The target was a lytic transglycosylase domain-containing protein.

Target sequence: MVVAASAQSRVPERLTYAMVRAESAGDPTALSRTGAMGLMQLMPQTARAYRVDDPYDPWQNLVGGTRYLHDLLARYHGNVTLAVAAYNAGPRAVDRYRGIPPFTETRAYVSRVLRDLGS

Starting antibody Fv, numbered sequentially along each chain: VH: QVQLPESGPRLVKPSETLSLTCSVSGESISRRIIQWTWIRQHPGKGLEWIGNIFPRGVTEYSPSLKTRLTISIDTSKNQFYLRLNSATAADTAVYYCARDGSSSRKGSRFDFGMDVWGQGTTVTVSS VL: DIVMTQSPLSLPVTPGEPASISCRSSQSLQLIVGKNLLDWYLQKPGQSPQLLIYLASNRASGVPDRFSGSGSGTYFTLKISRVEAEDVGVYYCMQTLDAPYTFGQGTKVEIK

Backbone model:
């Protein structure tokens, strides 16, 4: 599923794998304390924006999540670090701080994803 | 047909707790993709979002109310609840419960948003 | 908080004529390009609100096609191509991008 969704959304599959591990550890039923859902931890508003009917369905979640990731990569001109930061903190925060926001969670998330991606 | 009747005391004294129940009929409150929402409307005014709850108990609260606000869910009774402590006259309103994140439609399309609302219940906070 | 400002606040209409309501937000409602988290609701007299439009431009099921939504960023419009008597009530825009999720003040549509 990750390979197919990544190909369909035109994002690197290794990046998708790293993000799935960081977001949910591969648990398609994950629900965070802030309402993020499924494999790529889609917030309700993101799931709505990408018309994900069932964010706990592995395929729907991966397609929605990789499409969001694609659009973030396009926004940041292929800058993976900024796209990953925006996935966690939202593009408004990345734009406001002109880089990785000074949020402990976001910095840790970016570091974890980039470390995994470099393996 | 999904229905969301609200119930609870219509008169609350200042400093007391405002408590409301939304009884969900026509579907399970534990549908994993549905958020359950409280909205209120002050007399002669517009709509104000109060908060949401997921079936597994994750909540999101309006910052202006969060210090007094508890939203909870009982899946065995198919109900979710609003509890607002330390009521004041400013809490006088019509209170609605609503379903957010709709997926139950005829055909193959889903609507996103609050597509089912209760009929509303008026709560007056007065001495 | 994202402030939603509707115009006009009162809109007297003649049945059969078009109507237009605007909604302006204090911040962009774009999650990303092409994804605007703005909904429209109608509250008819004595009734609960009902969903009309979601994601700026998608009509909810059962909503007549005389209703249309458009706009992006900070400026959005609801249009009724030919007003009918049943369209009277108060129209609200709502942003769903950031908590607290906020409504406009409402536009009261009524027959002249």
């Amino acid at each position: 599923m990750v390979v197919a969704a990544s190909a369909q959304s035109r994002v690197p599959e290794r990046l998708t794998y790293a993000m799935v591990r960081a977001e949910s550890a591969g648990d398609p039923t994950a629900l965070s304390r802030t309402g993020a859902m499924g494999l790529m931890q889609l917030m309700p508003q993101t799931a709505r924006a990408y018309r994900v009917d069932d964010p706990y369905d592995p395929w729907q979640n991966l397609v929605g999540g990789t499409r969001y990731l694609h659009d973030l990569l396009a926004r940041y001109h292929g800058n993976v670090t900024l796209a990953v930061a925006a996935y966690n903190a939202g593009p408004r925060a990345v734009d406001r701080y002109r880089g990785i926001p000074p949020f402990t969670e976001t910095r840790a998330y970016v570091s974890r994803v980039l470390r995994d991606l470099g393996s | 047909q999904v229905q969301l009747p609200e119930s609870g005391p219509r008169l609350v004294k200042p400093s007391e707790t405002l408590s409301l129940t939304c009884s969900v009929s026509g579907e399970s409150i534990s549908r994993r993709i549905i958020q359950w929402t409280w909205i209120r409307q002050h007399p002669g005014k517009g709509l104000e979002w109060i908060g949401n709850i997921f079936p597994r108990g994750v909540t999101e609260y309006s910052p202006s109310l969060k210090t007094r606000l508890t939203i909870s869910i009982d899946t065995s009774k198919n109900q979710f609840y609003l509890r607002l402590n330390s009521a004041t006259a400013a809490d006088t309103a019509v209170y609605y419960c609503a379903r957010d994140g709709s997926s139950s439609r005829k055909g193959s399309r889903f609507d996103f948003g609050m597509d089912v609302w209760g009929q509303g219940t008026t709560v007056t906070v007065s001495s | 908080d994202i402030v939603m400002t509707q115009s006009p606040l009162s809109l007297p209409v003649t049945p059969g004529e078009p109507a237009s309501i605007s909604c302006r937000s204090s911040q962009s409602l774009q999650l990303i390009v092409g994804k605007n988290l703005l909904d429209w609701y109608l509250q008819k007299p004595g009734q609960s609100p009902q969903l009309l439009i979601y994601l700026a431009s998608n009509r909810a099921s059962g909503v007549p096609d005389r209703f249309s939504g458009s706009g992006s960023g900070t400026y959005f419009t609801l249009k009724i191509s030919r007003v009918e008597a049943e369209d009277v009530g108060v129209y609200y825009c709502m942003q769903t991008l950031d908590a607290p999720y906020t409504f406009g003040q409402g536009t009261k549509v009524e027959i002249k």

All structures and binding outcomes here were predicted by computation, and none was measured in an assay.

The first mutant carried light-chain D39L+Y101H, and the predicted call was a large reduction in binding. In the starting design, D39 in CDR-L1 formed a salt bridge with the target's R48, while Y101 in CDR-L3 only grazed the target's Q45. The mutant could not be placed reliably on the target. Leaving the arginine without this counter-charge seemed the likelier cause, although the two mutations were not separated.

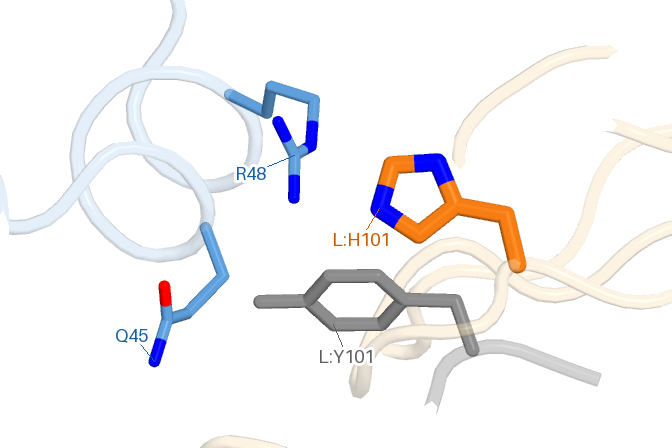
Light-chain Y101H with target Q45 and R48; in close-ups the old side chain is gray, the new one orange and the target's residues blue. Each close-up shows one of several predicted models, with close polar atoms joined by dashes; the discussion ignores those that don't recur across predictions.

Light-chain D98N was predicted to underperform the incumbent, still the starting design, by a wide margin. D98 in CDR-L3 had paired with the target's R92, and the mutant had no dependable binding mode. Asparagine keeps roughly the size and shape of aspartate but is neutral, so this single mutation suggested that the negative charge itself mattered.

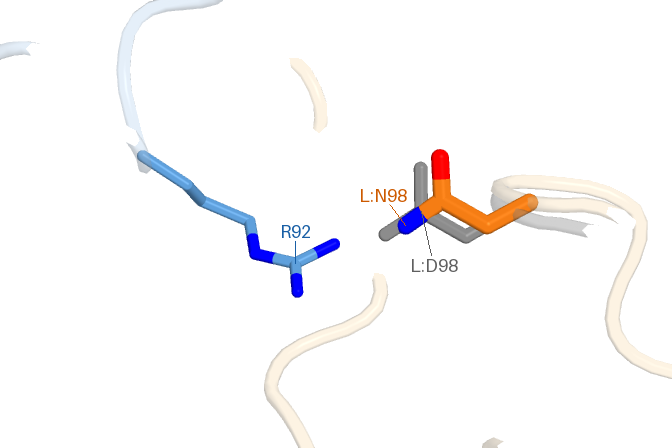
Light-chain D98N with target R92.

For light-chain L31I+D98I, the computed binding verdict was much worse. Light-chain L31 in CDR-L1 had rested against the target's helical residues T46 and Y68, and D98 had supplied the salt bridge to R92. The modelled complex was too uncertain to show new contacts. Losing that charge had already been costly alone, so this mutant said little about isoleucine at position 31.

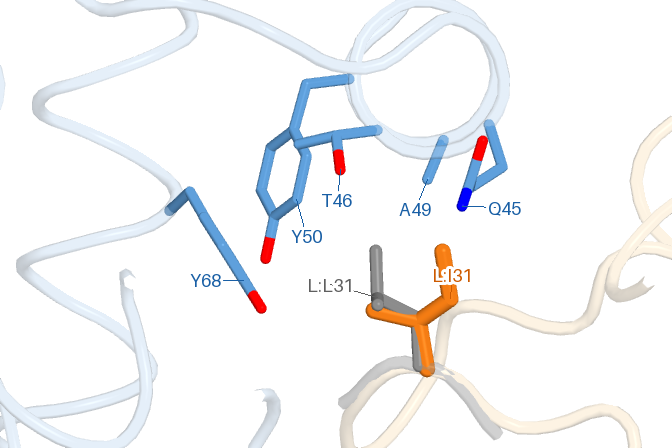
Light-chain L31I with target Q45, T46, A49, Y50 and Y68.

With heavy-chain R32E+Q35W, predicted binding was sharply down. In CDR-H1, R32 had formed a salt bridge with the target's D54 and leaned on its Y56, while Q35 lay against its P44. No trustworthy placement emerged. Glutamate could have repelled D54, and tryptophan could have been too bulky beside the proline, but neither could be blamed individually.

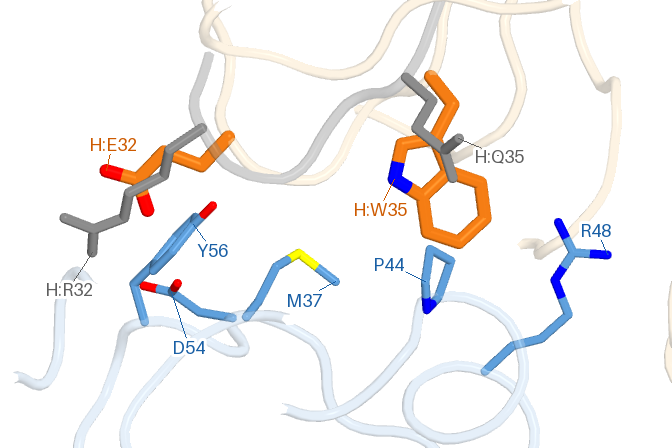
Heavy-chain R32E+Q35W with target M37, P44, R48, D54 and Y56.

The binder bearing light-chain N58D was expected to engage the target more tightly than the incumbent did. N58 in CDR-L2 had made a hydrogen bond to R51, in a target loop, and aspartate turned that contact into a salt bridge. Light-chain L55 lost its contact with the target's A49, but adding a complementary charge with almost no change of shape apparently outweighed this. The mutant became the incumbent, and N58D was carried forward.

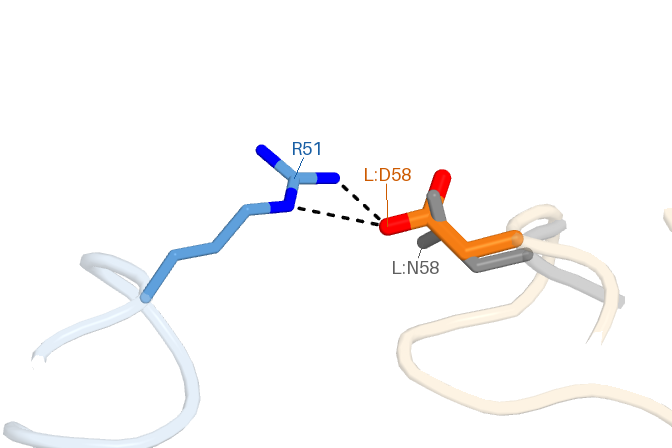
Light-chain N58D with target R51.

Relative to this incumbent, light-chain L31P+L37V greatly weakened the predicted association. Both leucines belonged to CDR-L1, with L31 against the target's T46 and Y68 and L37 against its Q45. The mutant's position on the target was unresolved. Proline restricts the backbone and valine has a shorter reach than leucine, so either might have spoiled the loop's fit against the target helices.

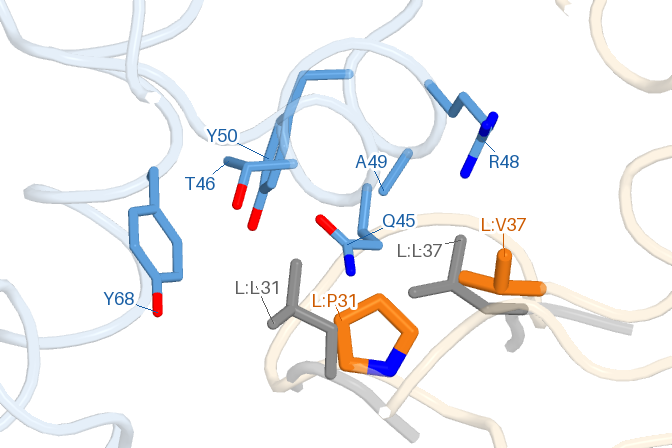
Light-chain L31P+L37V with target Q45, T46, R48, A49, Y50 and Y68.

Heavy-chain F54I + light-chain D58V drew a prediction of reduced binding. The F54 ring in CDR-H2 had covered the target's L31, G35 and M37, whereas isoleucine only brushed its P44. Light-chain V58 still touched the target's R51 but could not form a salt bridge.

Nearby contacts shifted too. Heavy-chain R32 switched its salt bridge from the target's D54 to D53, heavy-chain I33 gained contact with the target's M37, and heavy-chain V58 lost contact with its R33. Both the lost aromatic surface and the lost charge plausibly contributed, and the incumbent stayed.

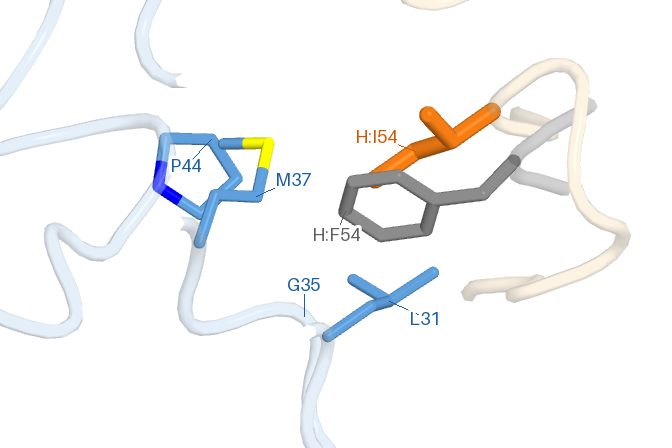
Heavy-chain F54I with target L31, G35, M37 and P44.

Heavy-chain F54V+V58Y fell far short of the incumbent in the prediction. These CDR-H2 residues had shared one target loop, with F54 on L31, G35 and M37, and V58 on L31 and R33. The mutant could not be docked with confidence. Valine probably covered too little of the patch, as isoleucine had, and tyrosine may have crowded the loop. An aromatic ring at position 58 evidently did not make up for removing the one at 54.

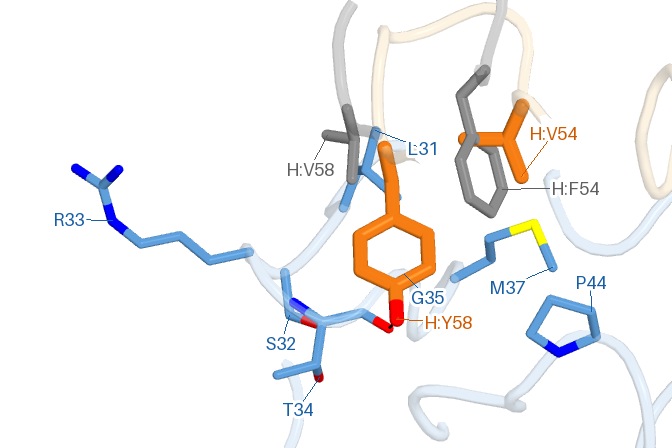
Heavy-chain F54V+V58Y with target L31, S32, R33, T34, G35, M37 and P44.

The verdict on light-chain L31I+T96S was that modelled binding worsened greatly. Leucine at 31 had contacted the target's T46 and Y68, while isoleucine contacted Q45 and T46, leaving the tyrosine behind. In CDR-L3, serine kept the hydrogen bond that T96 had made to the target's R48 but lost the close packing against it. Both mutations were conservative, yet each gave up a contact, which suggested that exact shape mattered here. Their shares of the loss were unknown.

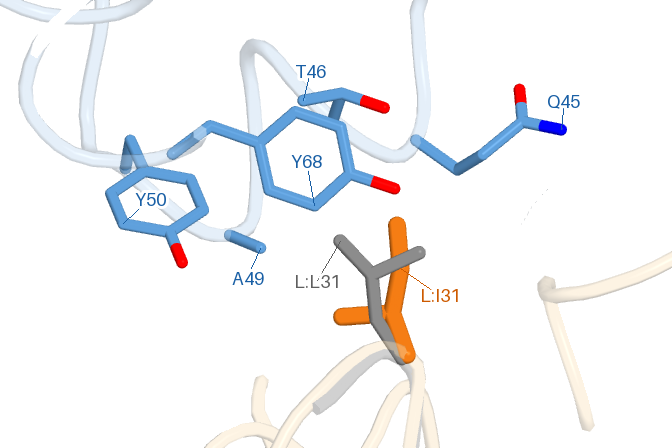
Light-chain L31I with target Q45, T46, A49, Y50 and Y68.

The call for heavy-chain R32Y+F110I was that predicted binding was up. R32 had formed a salt bridge with the target's D54, which tyrosine barely reached. F110 in CDR-H3 had lain against the target's D53, whereas isoleucine made no lasting contact, and heavy-chain S102 now met D53 instead.

These contacts did not readily explain the gain, and neither mutation could take the credit alone. They did show that the D54 salt bridge was dispensable in this setting, so its loss was probably not the whole story behind R32E+Q35W. Both mutations passed into the new incumbent.

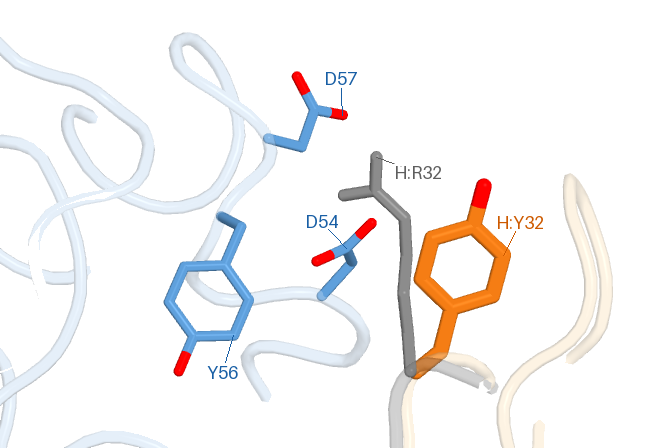
Heavy-chain R32Y with target D54, Y56 and D57.

Bearing light-chain L31K, the binder was predicted to hold the target far less tightly than the incumbent did. The leucine had sat against the target's T46 and Y68, and the lysine mutant yielded no reliable complex. This mutation isolated the position. A flexible, charged side chain apparently could not replace leucine's snug hydrophobic fit, a reading consistent with the mutants containing isoleucine or proline there.

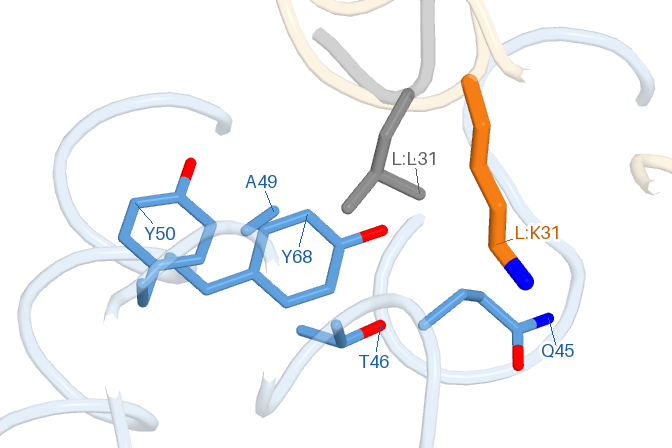
Light-chain L31K with target Q45, T46, A49, Y50 and Y68.

Compared with the incumbent, light-chain K35F severely weakened the computed association. K35 in CDR-L1 had hydrogen-bonded to the backbone of the target's A49 and lain along A49 and Y50, despite being near the like charge of its R51. Phenylalanine removed that charge, but no convincing binding mode remained. The hydrogen bond and the fit of the slender lysine were probably worth more than any relief from repulsion.

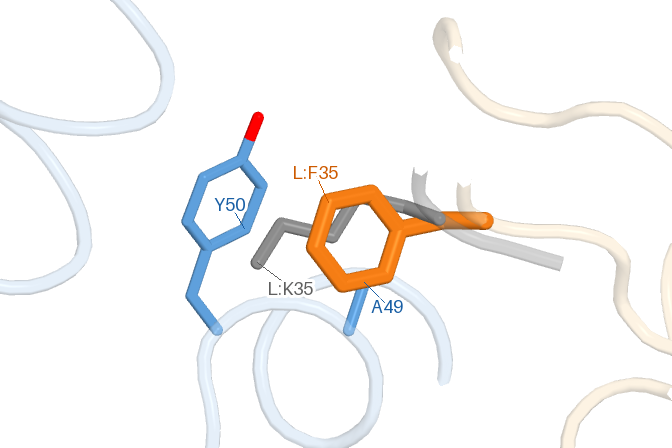
Light-chain K35F with target A49 and Y50.

Light-chain L31Y+I32L was forecast to reduce binding heavily. Alongside L31 on the target's T46 and Y68, light-chain I32 had nestled against the target's D71, R75 and P91. The mutant's contacts could not be assigned with confidence. Tyrosine may have been too large for a site fitted to leucine, and the altered branching at 32 may have added to the damage. Smaller, larger, charged and isomeric replacements for light-chain L31 had now all appeared in much poorer mutants.

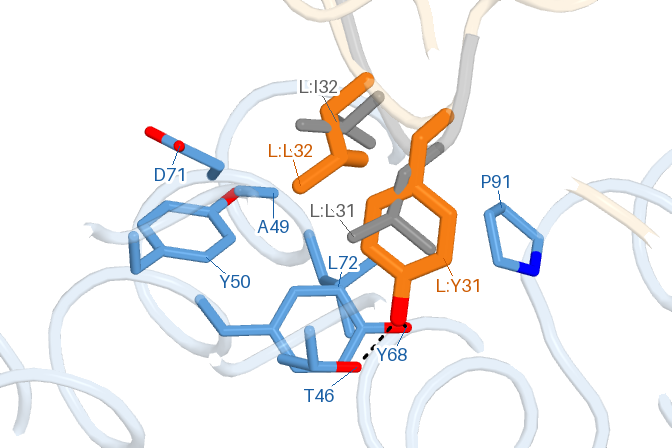
Light-chain L31Y+I32L with target T46, A49, Y50, Y68, D71, L72 and P91.

Heavy-chain R56W stood far below the incumbent in predicted binding. R56 in CDR-H2 had hydrogen-bonded to the backbone of the target's T29 while lying against its L31. The mutant had no well-defined placement. Tryptophan offers ample hydrophobic surface, but its rigid ring probably could not reproduce the reach and hydrogen-bonding geometry of arginine.

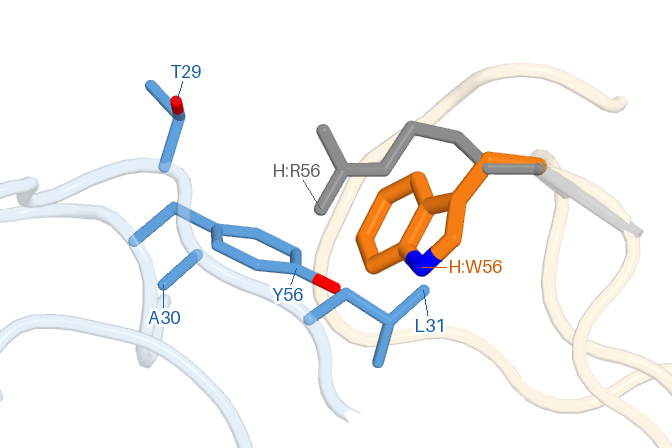
Heavy-chain R56W, laid onto the earlier design's pose, with target T29, A30, L31 and Y56.

For heavy-chain S108Y + light-chain T96S, the predicted verdict was worse binding. Position 108 in CDR-H3 made no persistent target contact as either serine or tyrosine. Light-chain S96 again kept the hydrogen bond to the target's R48 without threonine's packing, and light-chain D39 lost its salt bridge to the same arginine. With both T96S mutants faring poorly, threonine's methyl group may have helped to position R48, although an indirect effect of S108Y could not be excluded.

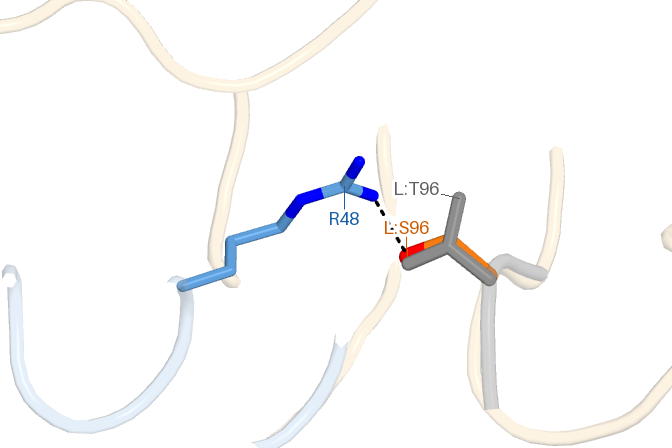
Light-chain T96S with target R48.

On heavy-chain E60N+I110S, the call was that modelled binding was up. Neither E60 in CDR-H2 nor I110 in CDR-H3 had kept steady contact with the target. N60 only skimmed the target's T34, but S110 made a backbone hydrogen bond with its R51 and a hydrogen bond to its D53.

The light-chain framework residue Y54 also gained a hydrogen bond to R51. Light-chain K35 was no longer close to that arginine's charge, and light-chain L55 lost contact with it. A small polar residue plausibly suited this charged loop better than a hydrophobic one, though serine's effect was not separated from that of E60N. Both mutations were kept.

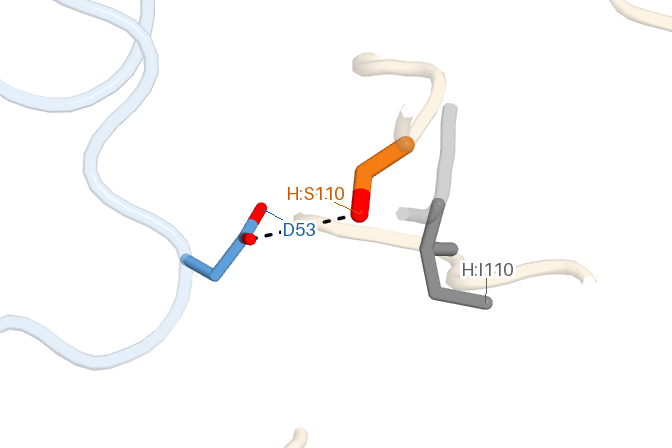
Heavy-chain I110S with target D53.

That mutant was the best design overall. It differed from the start by heavy-chain R32Y+E60N+F110S and light-chain N58D, had a confidently modelled interface, and was predicted to bind far better than the starting design.

Final sequence: VH: QVQLPESGPRLVKPSETLSLTCSVSGESISRYIIQWTWIRQHPGKGLEWIGNIFPRGVTNYSPSLKTRLTISIDTSKNQFYLRLNSATAADTAVYYCARDGSSSRKGSRSDFGMDVWGQGTTVTVSS VL: DIVMTQSPLSLPVTPGEPASISCRSSQSLQLIVGKNLLDWYLQKPGQSPQLLIYLASDRASGVPDRFSGSGSGTYFTLKISRVEAEDVGVYYCMQTLDAPYTFGQGTKVEIK

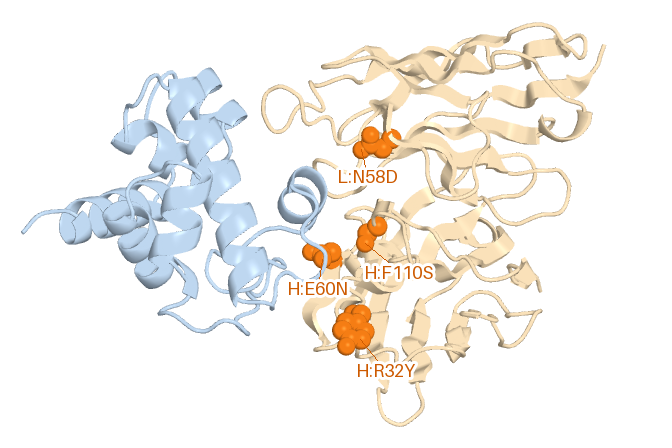
The whole final complex, with the target pale blue, the binder pale orange and the side chains that differ from the start as orange spheres.

The predictions favored a binder that met the target's arginines with acidic side chains: light-chain D98 at R92, light-chain D58 at R51, and light-chain D39 with heavy-chain D100 at R48. Single mutations supported the first two pairings. R48 also appeared to prefer threonine to serine at light-chain 96. Along the target's R51 to D53 loop, the best design offered hydrogen bonds from heavy-chain S102 and S110 and light-chain Y54, with heavy-chain F112 lying against R48, R51 and V52.

Elsewhere, the predictions favored leucine at light-chain 31 against the target's T46 and Y68 and, on evidence from paired mutations only, an aromatic ring at heavy-chain 54 over the target's L31, G35 and M37. They also favored long hydrogen-bond donors reaching the target backbone, namely light-chain K35 at A49 and heavy-chain R56 at T29. The changes to avoid were neutralizing the arginine-facing aspartates, replacing those donors with bulky aromatics, and reshaping the hydrophobic residues of CDR-L1. Heavy-chain positions 32, 60 and 110 had room for change, and the salt bridge to the target's D54 did not need to be preserved.